Engineer: The target is an HK97-family phage prohead protease from Clostridium, or possibly one domain of it: MEIRVKKDSILVEGYVNAVARDSKKIHAATGDFIEQVLPRVWSRALRKADDVKLLFNHEEEKELGSIKKGNLELYEDAIGLRVKCRIYDKEVIKEARLNNIKGWSFGFFAKKDKWENLKNGLKRRYLVDIDLTEVSILTVEPAYSGCLAEIRGNNKSEIRYIFDSELEELMSFSEQITYILDLKE

The starting minibinder is: RLYEENMLLQAMILSGNYTPEEFISQVERVISAIEEYMAETGSNDLLETKKGIEKWLERYKAKHQ

Analyst: Every structure and outcome here is a computed prediction, and none comes from an assay.

Engineer: The first step mutates the binder with Y37F/R59L. Y37 touches the target's L181, and R59 forms a salt bridge with its E169. Is that beneficial, detrimental or neutral?

Analyst: Neutral in the prediction, so the starting design remains the incumbent. F37 keeps the target's L181 and adds K184, while L59 has no lasting contact. Either the salt bridge matters little or the changes offset each other.

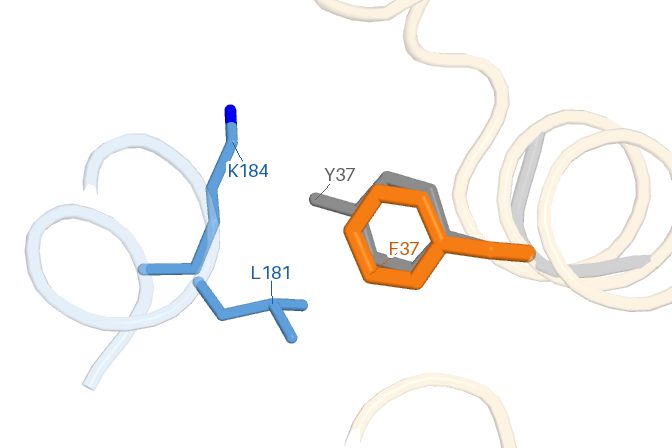
Y37F by the target's L181 and K184, with the old binder laid onto the new pose (old side chain gray, new orange, target residues blue). In every panel, a dashed line is a polar contact in that particular model; the discussion ignores those that don't recur across predictions.

Engineer: Next is Q10M/T49L. Q10, in helix 1, touches the target's M171 and hydrogen-bonds to S174 and T178. T49, in helix 3, meets its F173 and hydrogen-bonds to Q176. Is this a poorer binder?

Analyst: No, it is predicted to be far better and becomes the incumbent. M10 lies against the target's I79, M171, S174 and E175, and L49 against F173, Q176 and I177. Burying nonpolar side chains on this greasy surface probably outweighs the lost hydrogen bonds, though neither mutation can be credited alone.

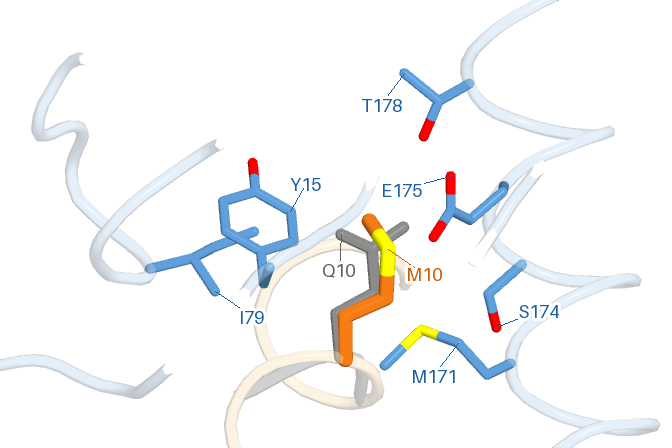
Q10M near the target's I79, M171 and S174, with the old binder laid onto the new pose.

Engineer: L46W/L49E changes helix 3, where L46 touches the target's I180 and L49 its F173, Q176 and I177. What is the consequence?

Analyst: Decline, as modelled. W46 additionally reaches the target's I177 and L181, but E49 loses F173. A carboxylate is costly to strip of water and may suit this patch poorly.

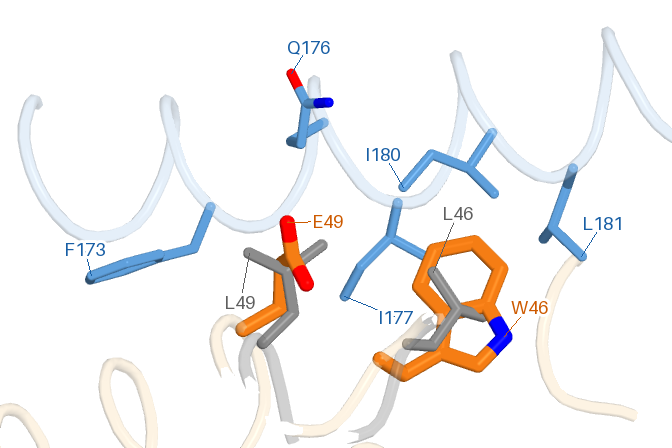
L46W/L49E with the target's F173, Q176, I177, I180 and L181.

Engineer: In L14A/I53D, the original L14 sits against the target's Y15, A18 and M171, and I53 against its L170 and F173. Does that improve, impair or maintain binding?

Analyst: It likely impairs binding greatly. A14 only grazes its neighbours, and D53 keeps the target's F173 but loses L170. Less hydrophobic bulk and a charge beside nonpolar residues could both contribute.

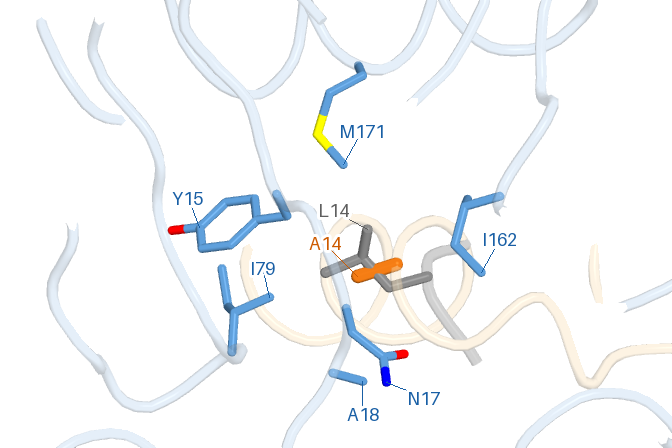
L14A with the target's Y15, A18 and M171.

Engineer: M12H/L14Y replaces M12, which just brushes the target's R21, and L14, which meets its Y15, A18 and M171. Is the binder stickier?

Analyst: No, it is predicted to be far less sticky. No reliable bound arrangement emerges, so there are no new contacts to read. Tyrosine may be too large for leucine's space, but the histidine could also be responsible.

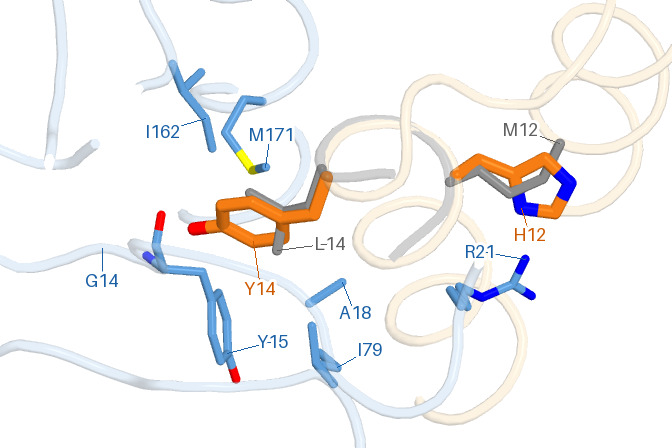
M12H/L14Y laid onto the earlier design's pose, near the target's Y15, A18, R21 and M171.

Engineer: Would M10R/L49E hurt? M10 contacts the target's I79, M171, S174 and E175, and L49 its F173, Q176 and I177.

Analyst: Yes, it's predicted to hurt badly, and the binder's placement becomes uncertain. Both mutations put charge into largely nonpolar sites. The earlier L49E variant still docked, which hints that R10 adds harm, although that variant also carried L46W.

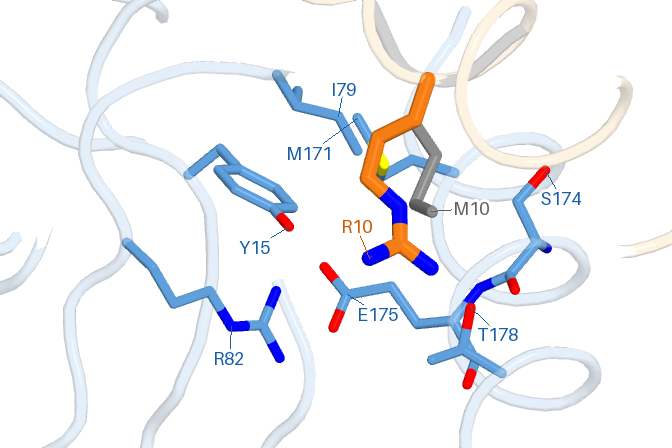
M10R laid onto the earlier design's pose, near the target's I79, M171 and E175.

Engineer: Now S15T/L49W. S15 ends helix 1, touching the target's R21 and sharing a backbone hydrogen bond with K24. L49 meets its F173, Q176 and I177. Which label fits?

Analyst: Detrimental, by the prediction. Those contacts persist, while T15 adds the target's D22 and W49 adds I180. The contacts don't explain the decline, though branching or bulk might strain the fit.

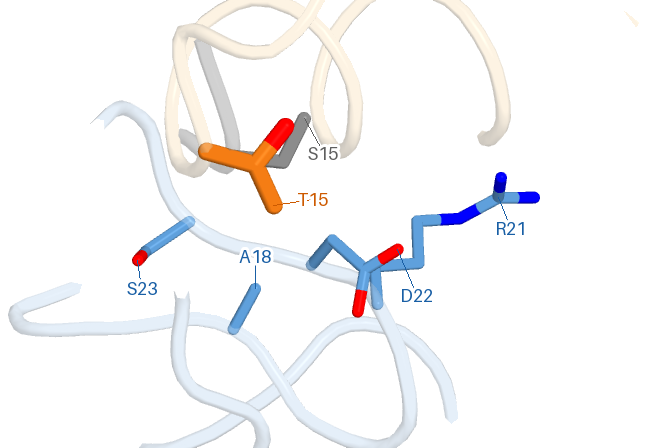
S15T with the target's R21, D22 and S23.

Engineer: S15N/L46M changes that serine by the target's R21 and K24, plus the leucine against its I180. Is it poorer than the incumbent?

Analyst: Yes, it is computed to be poorer. Yet N15 adds hydrogen bonds to the backbone of the target's R21 and D22, and M46 extends to I177 and L181. The cause is unclear, and extra contacts evidently don't guarantee a better prediction.

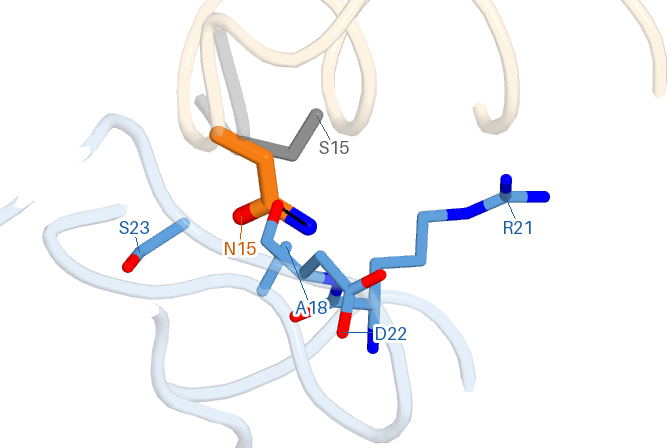
S15N with the target's R21, D22 and S23.

Engineer: Consider N17K/I53F. N17, in a loop, touches the target's D22 and hydrogen-bonds to the S23 backbone. I53 lies by its L170 and F173. How would you sum up the effect?

Analyst: A steep predicted decline, with no dependable model of the complex. Phenylalanine may crowd the target's helix, or lysine may fail to replace asparagine's hydrogen bond.

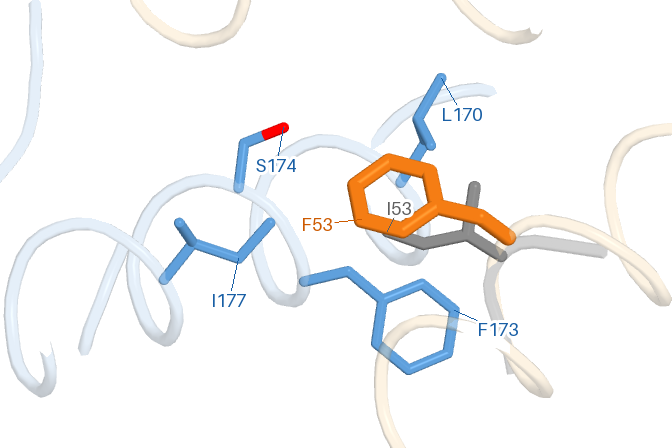
I53F laid onto the earlier design's pose, near the target's L170, F173 and I177.

Engineer: Y3M/L49M alters Y3, against the target's L181, and L49, against its F173, Q176 and I177. What is your estimate?

Analyst: It likely maintains binding, and the incumbent stays. Both methionines preserve those contacts, and M49 also reaches the target's I180. Flexible nonpolar side chains appear acceptable at both sites.

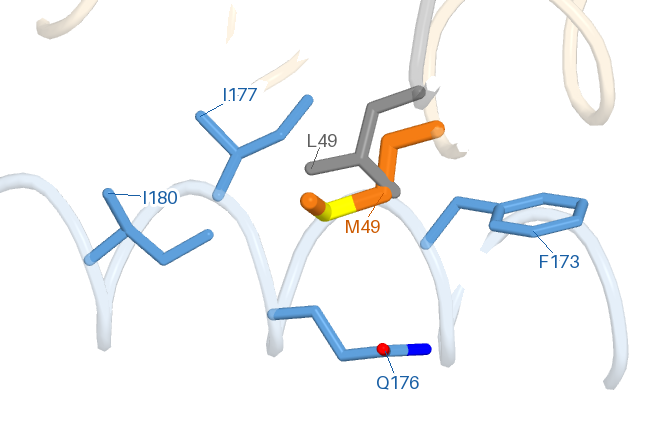
L49M with the target's F173, Q176, I177 and I180.

Engineer: Y3L/L8E changes Y3, beside the target's L181, and L8, which only skims its R21. Does this make the binder stickier?

Analyst: Yes, it is predicted to be stickier and becomes the incumbent. L3 keeps the target's L181, and E8 forms a salt bridge with R21. Elsewhere, the binder's S43 gains a hydrogen bond to the target's K184. Pairing opposite charges at the interface edge plausibly helps, but L3 may contribute too.

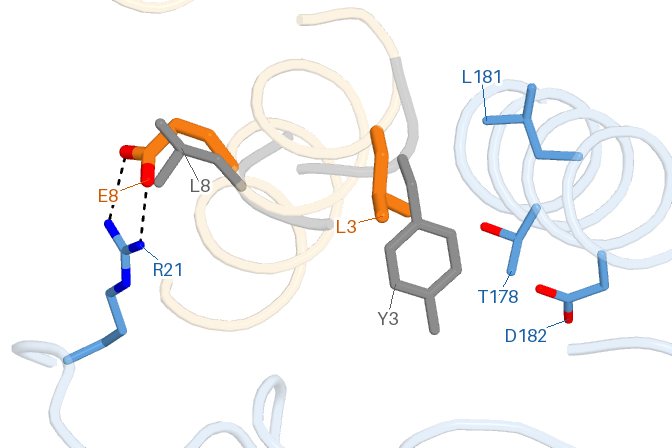
Y3L/L8E with the target's R21 and L181.

Engineer: Would I13V/S25E hurt? I13 nestles against the target's L167, L170 and M171, while S25, in helix 2, has no persistent target contact.

Analyst: Yes, it's predicted to hurt. V13 loses the target's L170, and E25 finds no steady partner. The shorter valine probably underfills a hydrophobic site, though an indirect effect of E25 is possible.

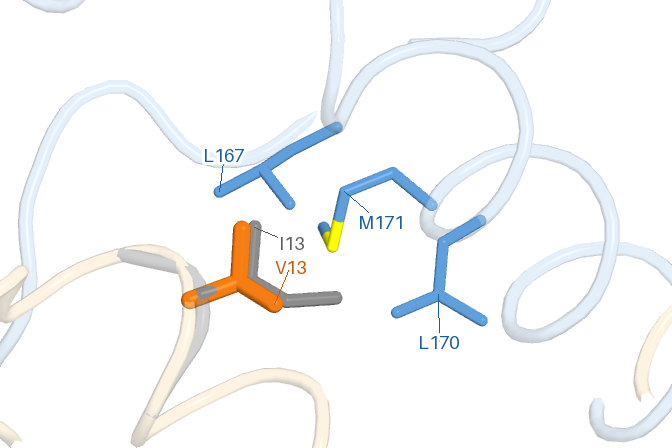
I13V with the target's L167, L170 and M171.

Engineer: W56K/K63R is in helix 3. W56 covers the target's E166, L167, E169 and L170 and hydrogen-bonds to the E166 backbone. K63 forms a salt bridge with that glutamate. Beneficial, detrimental or neutral?

Analyst: Detrimental, as computed. R63 keeps its bridge and K56 makes one with the target's E169, but tryptophan's other contacts vanish. An ion pair probably cannot replace that broad ring and its hydrogen bond.

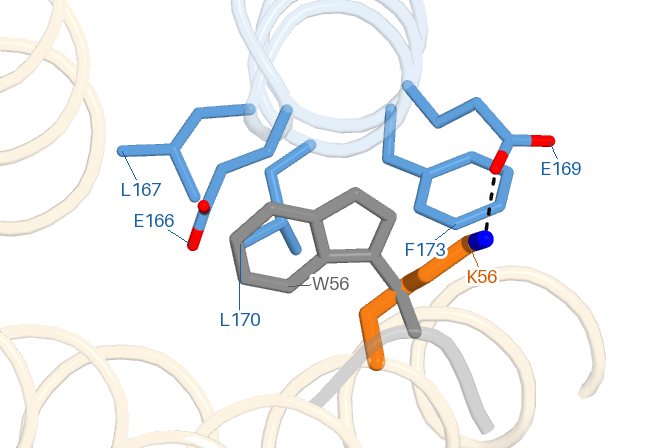
W56K with the target's E166, L167, E169 and L170.

Engineer: In M7K/L46Y, the original M7 lightly touches the target's A78 and I79, and L46 rests on its I180. Is the variant a poorer binder?

Analyst: Yes, poorer in the prediction. K7 meets the target's I79 and Y46 keeps I180, but the binder's L14 loses the target's M171, among other shifts. Every replacement of L46 accompanies a decline, suggesting leucine fits well, though each has a partner mutation.

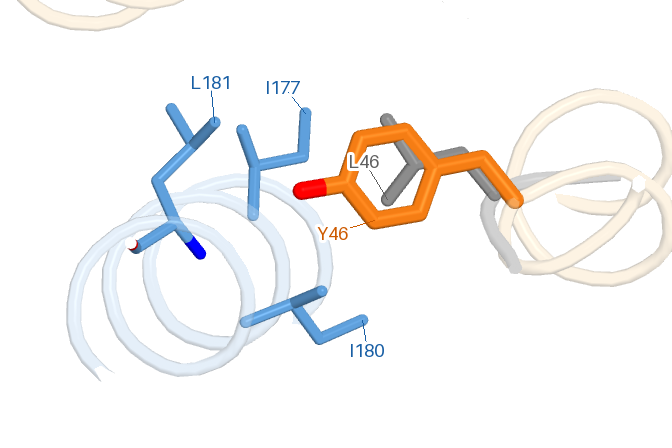
L46Y with the target's I177, I180 and L181.

Engineer: Take N6R/F23N. N6 hydrogen-bonds to the target's S174, at both backbone and side chain, and to T178. F23, in helix 2, lies against its L167 and L170. What is the consequence?

Analyst: A large modelled decline. R6 retains some hydrogen bonding to the target's S174 and T178, but N23 loses L170 and scarcely reaches L167. Removing the ring probably weakens the hydrophobic cluster, and arginine may fit less neatly than asparagine.

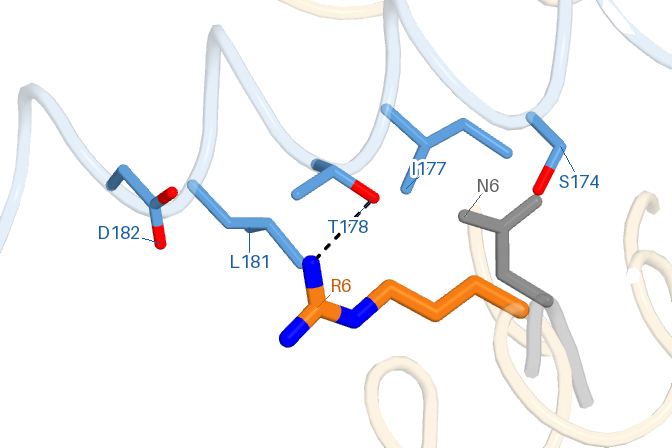
N6R with the target's S174, I177 and T178.

Engineer: Which design is best overall, and what does this target want?

Analyst: The best carries Y3L/L8E/Q10M/T49L and is predicted to bind far better than the start, with a confidently modelled interface: RLLEENMELMAMILSGNYTPEEFISQVERVISAIEEYMAETGSNDLLELKKGIEKWLERYKAKHQ

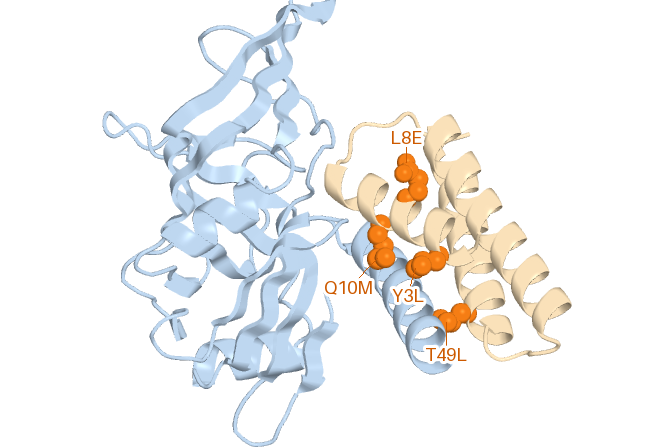
The final complex, with the target pale blue, the binder pale orange and side chains that differ from the start as orange spheres.

Analyst: The predictions favor nonpolar coverage of the target's helix from L167 to L181, by the binder's M10, I13, L14, F23, L46, I53, W56 and a leucine or methionine at 49. Around that core they favor matched polar groups: the binder's N6 with the target's S174 and T178, E8 with R21, and S15 and N17 with the loop from D22 to K24.

They disfavor charge at binder positions 10, 49, 53 and 56, smaller side chains at 13, 14 and 23, and bulky aromatics at 14, 46, 49 and 53. Because the mutations come in pairs, each single-position preference remains an inference.